The target is NGG1p interacting factor NIF3 from Acinetobacter nectaris.

Target sequence: MLKFIYFVPESHLEKTKQAIFLAKAGESEKYEHCVWQVKGLGQFKAKQGAKPFLGQIDQLEHVEEWRVETIVREENARHVLNALLDTHPYEEPAFEFKSSMN

Starting minibinder: ELRFVRNSNISIEEDLEIFKSEVEEYIKNEGDEVVIKFYPAGLSSKEMADFLAEQLEIINEARRKKREQQ

Computed backbone of the complex, before any changes:
């Protein structure tokens, strides 16, 4: 069982959750649609020479995003990732998979 | 935890060899969690999924080897 974490704008929070649940994210033997989510505020400032997606060079930008955490069986990880990528507004969304060694 | 992030300055094959070495050492030292983390690295959706699958196989092989030593 893996932990799966991704970041998404509010506009696509429910859409991405529905997609990954169809791929069996958030499912264990006794429970389904298990998710933890928290709204966060990120920031960045693009330096000279960057091509920012948002904002302007040398301006501090603020971004609201949700951090979504759920569980994923290893055999489903590829399908879950594809489901996220198909529904996420960004081509390269931030995400991570965590595997326990114990 | 062991955190791994794709290094876009080297090939995927080279990155996977580094990942394998780090995971094996981490498990040998009784490490508790491996984190596969993706930031923009210029990979297509298929490449991201393939890279993930190879990393999970490396983790599973390392777990199998540890179980066989016990």
């Amino acid at each position: 069982m893996l932990k799966f974490i991704y970041f998404v704008p509010e506009s696509h929070l429910e859409k991405t959750k529905q997609a990954i649940f169809l791929a069996k994210a958030g499912e264990s033997e006794k429970y389904e649609h298990c998710v933890w989510q928290v709204k966060g505020l990120g920031q960045f400032k693009a330096k000279q020479g960057a091509k920012p997606f948002l904002g302007q060079i040398d301006q501090l930008e603020h971004v609201e995003e949700w951090r979504v955490e759920t569980i994923v069986r290893e055999e489903n990880a590829r399908h879950v990732l594809n489901a996220l990528l198909d529904t996420h507004p960004y081509e390269e969304p931030a995400f991570e998979f965590k595997s326990s060694m114990n | 935890e062991l955190r791994f992030v794709r290094n876009s300055n080297i090939s995927i094959e080279e990155d996977l060899e580094i990942f394998k070495s780090e995971v094996e050492e981490y498990i040998k030292n009784e490490g508790d969690e491996v984190v596969i983390k993706f930031y923009p690295a210029g990979l297509s959706s298929k490449e991201m999924a393939d890279f993930l699958a190879e990393q999970l196989e490396i983790i599973n092989e390392a777990r199998r080897k540890k179980r066989e030593q016990q």

All structures and binding outcomes here come from computational prediction, and none has been measured experimentally.

## Round 1: L56D

With L56D, predicted binding is sharply reduced. Leu56, in the binder's second helix, rests against target Leu2, whereas the aspartate variant cannot be placed reliably on the target. Putting a charge against a hydrocarbon side chain is probably costly. The starting design remains the current lead.

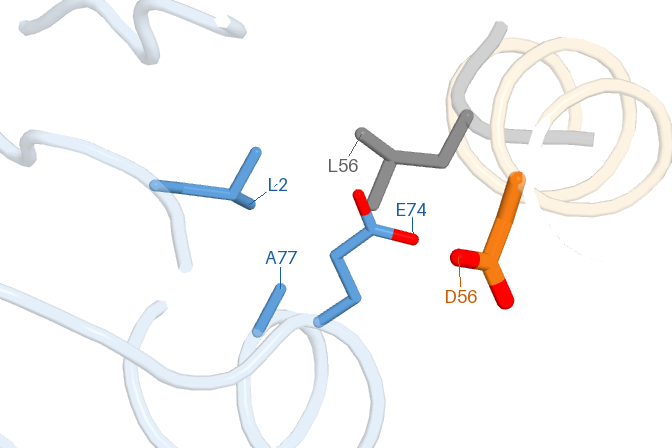
L56D is overlaid on the earlier pose near target Leu2, Glu74 and Ala77, with the old side chain gray, the new one orange and target residues blue. Here and below, any dashes link polar atoms that lie close in one sampled model; only those that persist from model to model count as bonds in the text.

## Round 2: P40G

P40G is predicted to bind more tightly and becomes the current lead. Pro40, in the loop after the binder's second strand, lies against target Glu92, which glycine only grazes. Elsewhere, binder Asp32 gains contact with target Ser100. These changes explain little, though a more flexible loop may let the neighboring strand settle better.

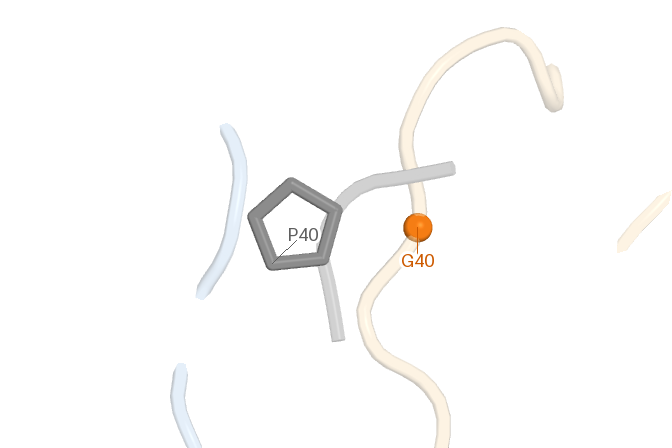
P40G is shown with the old binder overlaid on the new pose.

## Round 3: F38Y

F38Y leaves predicted binding essentially unchanged. Either ring at this second-strand position sits against target Phe95, so the added hydroxyl seems tolerated without contributing much. Binder Glu33 loses contact with target Lys98, and the mutation is not kept.

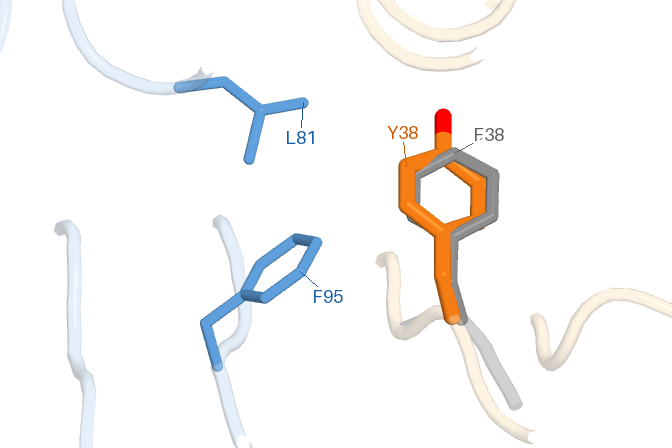
F38Y is shown with target Leu81 and Phe95.

## Round 4: I36T/L52I/R63L

The calculation strongly disfavors I36T/L52I/R63L, and no dependable complex emerges. In the current lead, Ile36 pairs its backbone with target Phe97. On the second helix, Leu52 nestles among target Ala77, Leu81 and Phe97, while Arg63 hydrogen-bonds to target Ser99 and touches Ser100 and Met101. Leucine cannot make arginine's side-chain bonds, and isoleucine branches closer to the backbone than leucine, but no single mutation can be blamed.

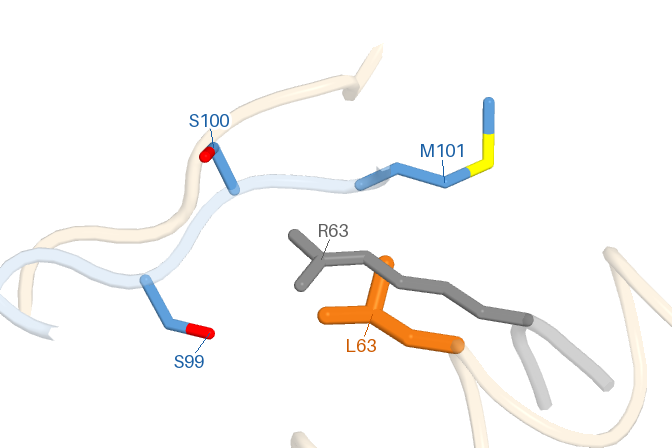
R63L is shown with target Ser99, Ser100 and Met101.

## Round 5: I36R/A41N/L52F

I36R/A41N/L52F is far inferior by the score, and its placement is uncertain. Arginine brings a charge to the strand beside target Phe97, and phenylalanine may crowd the site that Leu52 occupies. Binder Ala41, in the loop, had only slight contact with target Glu92. The effects cannot be separated, and all are dropped.

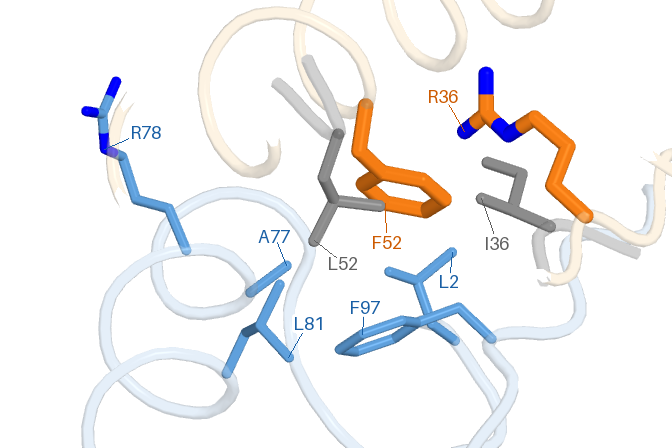
L52F and I36R are overlaid on the earlier pose with target Leu2, Ala77, Arg78, Leu81 and Phe97.

## Round 6: D32V

Predicted binding falls steeply with D32V. Asp32, in the loop before the binder's second strand, touches target Ser100 and hydrogen-bonds to the backbone of Met101. The variant yields no trustworthy complex. Valine may suit this turn less well than a small polar residue, though the contacts alone do not account for so large a loss.

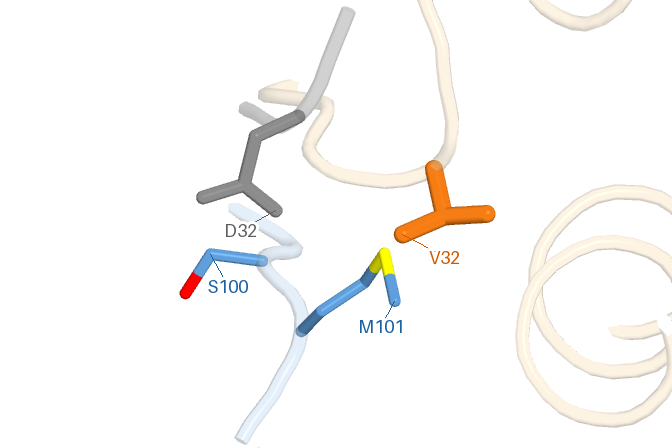
D32V is overlaid on the earlier pose with target Ser100 and Met101.

## Round 7: G40N/L52Y/R63T

G40N/L52Y/R63T is predicted to bind much more weakly, with no reliable binding arrangement. Tyrosine puts a large, polar-tipped ring into the nonpolar site of Leu52, and threonine is probably too short to reach target Ser99 as Arg63 does. Asparagine also removes some of the loop freedom that Gly40 offers. Any of these could contribute, and the current lead stands.

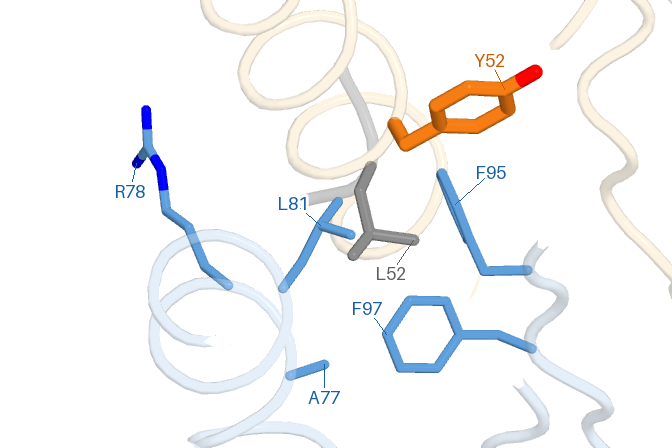
L52Y is shown with target Ala77, Arg78, Leu81, Phe95 and Phe97.

## Round 8: A49L

By the score, A49L is about level with the current lead. Ala49, on the second helix, touches only target Arg78. Leucine also reaches Leu81, Asn82 and Leu85 and adds a backbone hydrogen bond with Arg78. Elsewhere, binder Ile27 and Val34 gain contact with target Met101, while Asp32 and Glu33 lose Ser100. The broader contact brings no net gain, and the mutation is set aside.

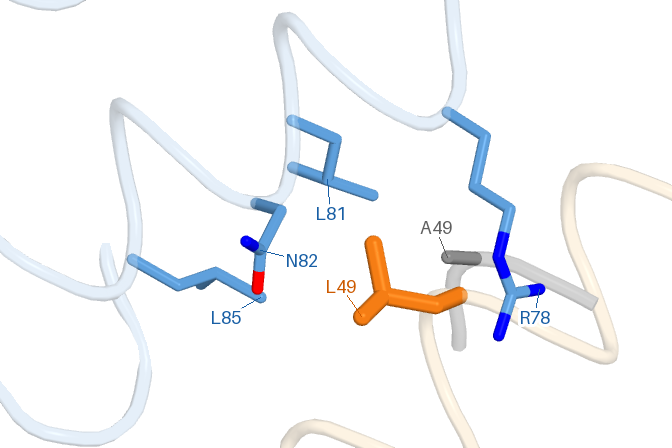
A49L is shown with target Arg78, Leu81, Asn82 and Leu85.

## Round 9: S45T/A53Q/I59S

S45T/A53Q/I59S greatly reduces predicted binding, and the variant finds no convincing placement. All three original residues lie on the second helix and only brush the target: Ser45 at Asn82 and Leu85, Ala53 at Arg78, and Ile59 at Ser99. Such light contacts do not explain the result, although the binder's own helix packing could be disturbed. The current lead is retained.

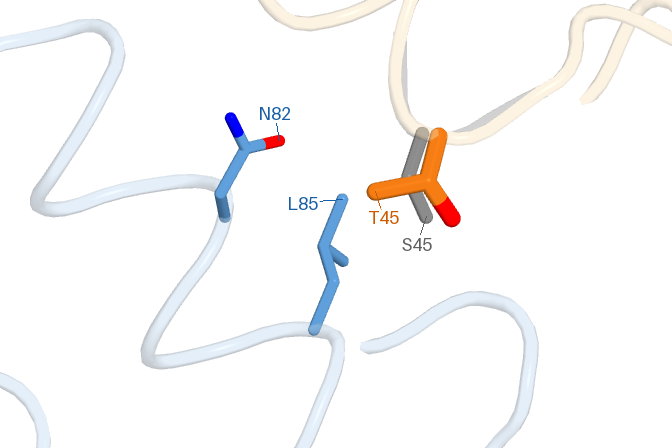
S45T is shown with target Asn82 and Leu85.

## Round 10: S45K/M48T/A53D

S45K/M48T/A53D greatly improves predicted binding and becomes the current lead. Where Ser45 hardly reached the target, Lys45 lies along Leu85 and forms a salt bridge with Asp86. Asp53 turns a glancing contact with target Arg78 into another salt bridge. Thr48 touches target Phe95, whereas Met48 touched Leu85. Matching the charges along the target helix plausibly drives the gain, but this round cannot divide the credit.

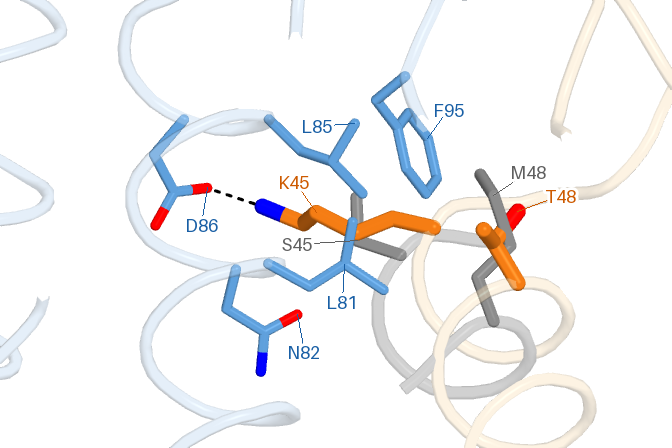
M48T and S45K are shown with target Leu81, Asn82, Leu85, Asp86 and Phe95.

## Round 11: D53E

Predicted binding is little changed by D53E. Glutamate keeps the salt bridge with target Arg78 and also lies against that side chain. Elsewhere, binder Ile59 gains contact with target Ser99, while Ala49 loses its backbone hydrogen bond with Arg78. Either acid appears to serve here, and Asp53 stays.

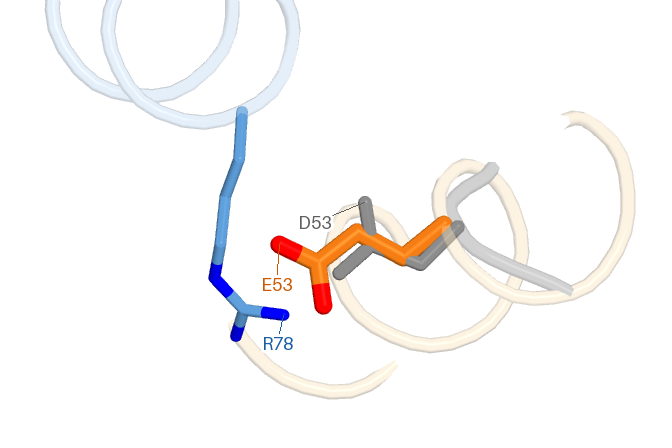
D53E is shown with target Arg78.

## Round 12: K45L

K45L is predicted to bind far more weakly. Leucine preserves the contact with target Leu85 but cannot form the salt bridge to Asp86, and binder Ala41 also loses a backbone hydrogen bond with target Glu92. This single mutation suggests that lysine's charge matters beyond the nonpolar contact of its chain. Lys45 is kept.

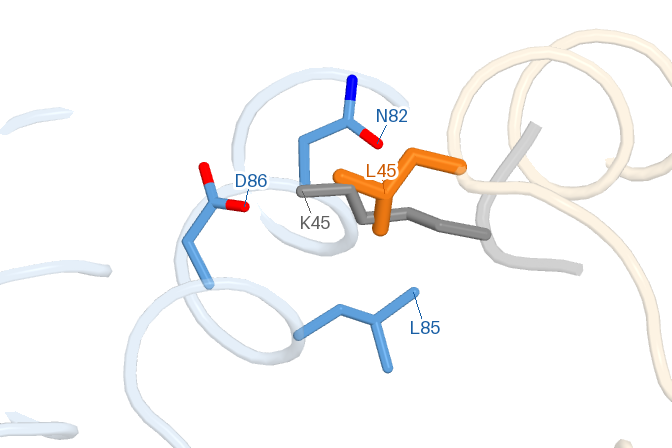
K45L is shown with target Asn82, Leu85 and Asp86.

## Round 13: I36L/F38Y/A49L

The calculation favors I36L/F38Y/A49L, which becomes the current lead. Leu36 keeps the backbone pairing with target Phe97 and adds side-chain contact with it. Tyr38 preserves both the pairing and the ring contact with target Phe95. Leu49 again extends from target Arg78 to Leu81, Asn82 and Leu85, and binder Ile27 and Val34 gain contact with target Met101.

F38Y and A49L were each neutral on an earlier lead. The gain could therefore come from I36L, from the combination, or from the changed helix around Leu49, since I36L is not tested alone.

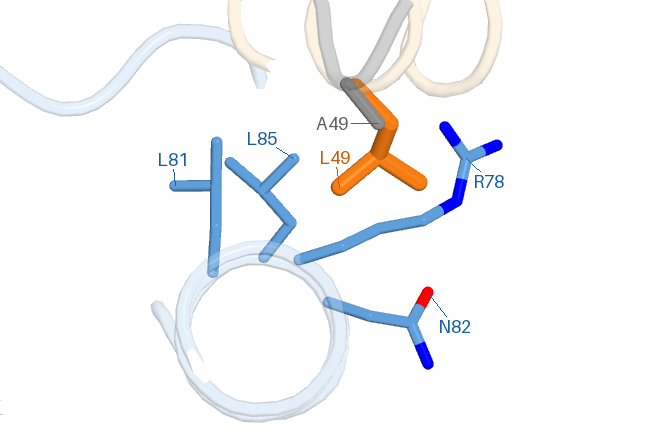
A49L is shown with target Arg78, Leu81, Asn82 and Leu85.

## Round 14: D32V/N60R/R63E

D32V/N60R/R63E is markedly inferior by the score. Val32 retains the backbone hydrogen bond with target Met101, and Arg60 upgrades the hydrogen bond between Asn60 and target Glu74 to a salt bridge. Glu63 still touches Met101 but loses arginine's salt bridge with Glu74 and its hydrogen bonds to target Ser99 and Ser100. That charge reversal is a plausible cause, but D32V was also strongly disfavored alone. None of the mutations is carried forward.

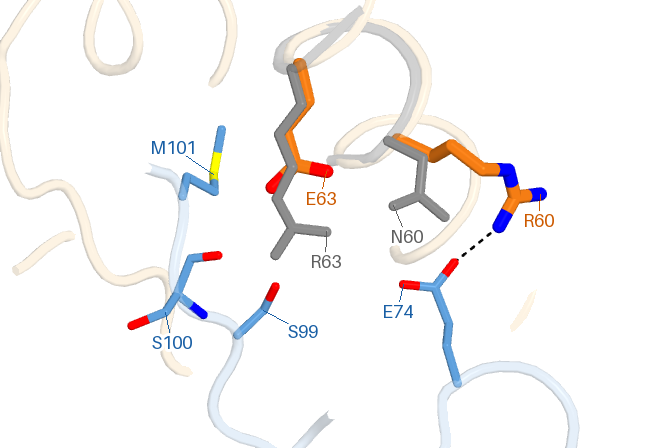
R63E and N60R are shown with target Glu74, Ser99, Ser100 and Met101.

## Round 15: D32N/Y39N/K45G

For D32N/Y39N/K45G, predicted binding is heavily reduced and the complex is poorly defined. Glycine removes the side chain with which Lys45 engages target Asn82, Leu85 and Asp86, and may destabilize the helix. Binder Tyr39, in the loop, lies against target Ala94 and hydrogen-bonds to Glu96, a span asparagine probably cannot cover. Asp32 binds target Met101 through its backbone, so the part played by D32N is unclear. The current lead holds.

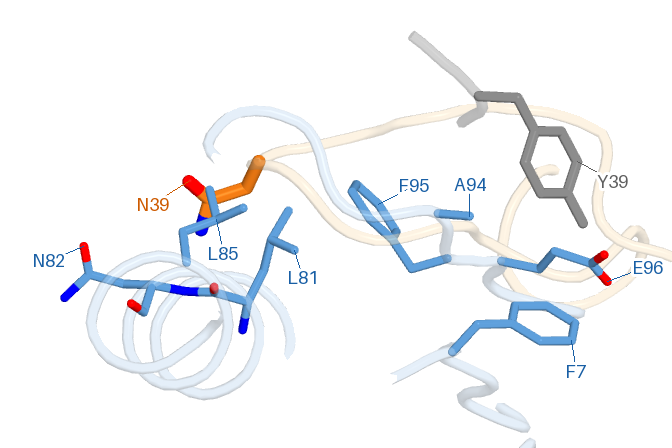
Y39N is overlaid on the earlier pose with target Phe7, Leu81, Asn82, Leu85, Ala94, Phe95 and Glu96.

## Round 16: E33K/L43I/L52D

E33K/L43I/L52D is strongly disfavored by the calculation, which gives no credible placement. Aspartate puts a charge where Leu52 meets target Ala77, Leu81 and Phe97. Lysine replaces the strand residue Glu33 beside target Lys98, bringing like charges together. Binder Leu43, in the loop, only skims target Glu92. The charge changes are the likelier causes, and all three mutations are discarded.

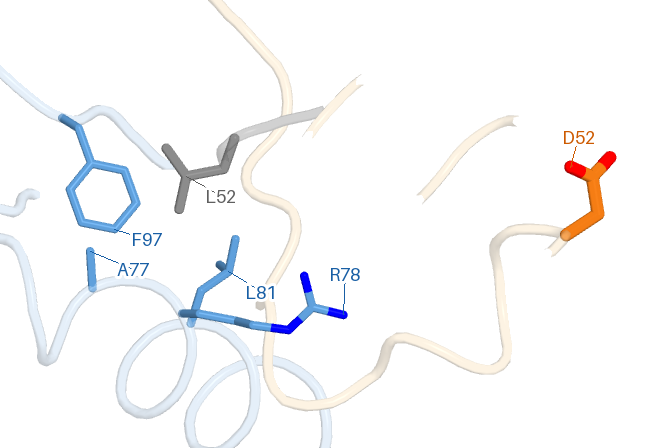
L52D is overlaid on the earlier pose with target Ala77, Arg78, Leu81 and Phe97.

## Round 17: L36K/D53E/R63Y

L36K/D53E/R63Y is predicted to bind much less tightly, and its position on the target is unresolved. Lysine places a charge at the nonpolar contact between Leu36 and target Phe97. Tyrosine cannot reproduce the salt bridge from Arg63 to target Glu74 and may disrupt the bonds to Ser99 and Ser100. D53E was neutral alone, so suspicion falls on the other two. The current lead is unchanged.

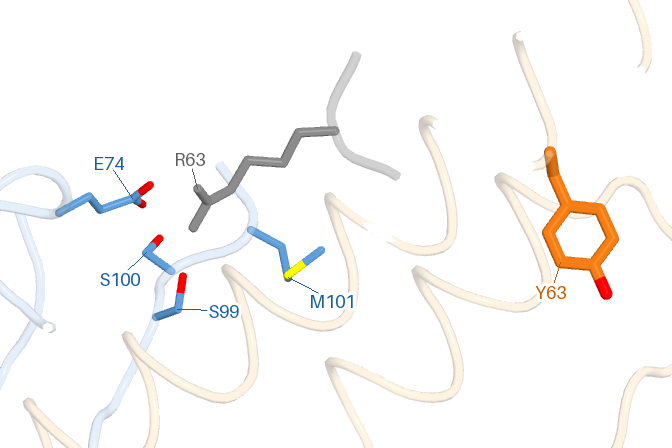
R63Y is overlaid on the earlier pose with target Glu74, Ser99, Ser100 and Met101.

## What the predictions favor

The best design is the round 13 lead, which carries I36L/F38Y/P40G/S45K/M48T/A49L/A53D. It is predicted to bind far more tightly than the starting design, and its interface is modelled with confidence.

Final minibinder: ELRFVRNSNISIEEDLEIFKSEVEEYIKNEGDEVVLKYYGAGLSKKETLDFLDEQLEIINEARRKKREQQ

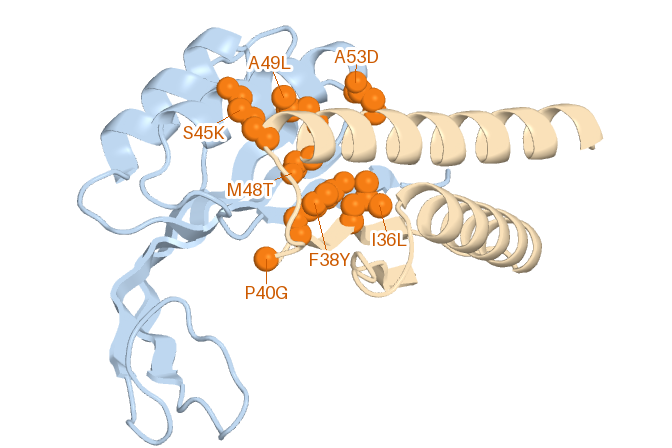
The whole final complex shows the target in pale blue, the binder in pale orange and the side chains that differ from the start as orange spheres.

The predictions favor a binder that pairs a strand with the target's edge strand and lays a helix alongside it. The backbones of binder residues 32, 34, 36 and 38 bond to target Met101, Ser99, Phe97 and Phe95, respectively. The favored side chains are aspartate at 32, a nonpolar residue such as leucine at 36 and an aromatic ring at 38. In the following loop, glycine is preferred to proline at 40.

On the helix, the nonpolar center is best served by leucines: Leu52 against target Ala77, Leu81 and Phe97, and Leu56 against target Leu2. Position 49 accepts alanine or leucine. Complementary charges surround this center, with Lys45 facing target Asp86, either acid at 53 facing target Arg78, and Arg63 reaching target Glu74 and Ser99.

Single mutations argue most directly against aspartate at binder position 56, valine at 32 and loss of the lysine at 45. Every variant that replaces Leu52 or Arg63, or puts a polar or charged residue at 36, is also strongly disfavored, though always alongside other mutations. Extra contact alone does not guarantee better predicted binding, and the largest gain comes in the round that adds complementary charges around the nonpolar center.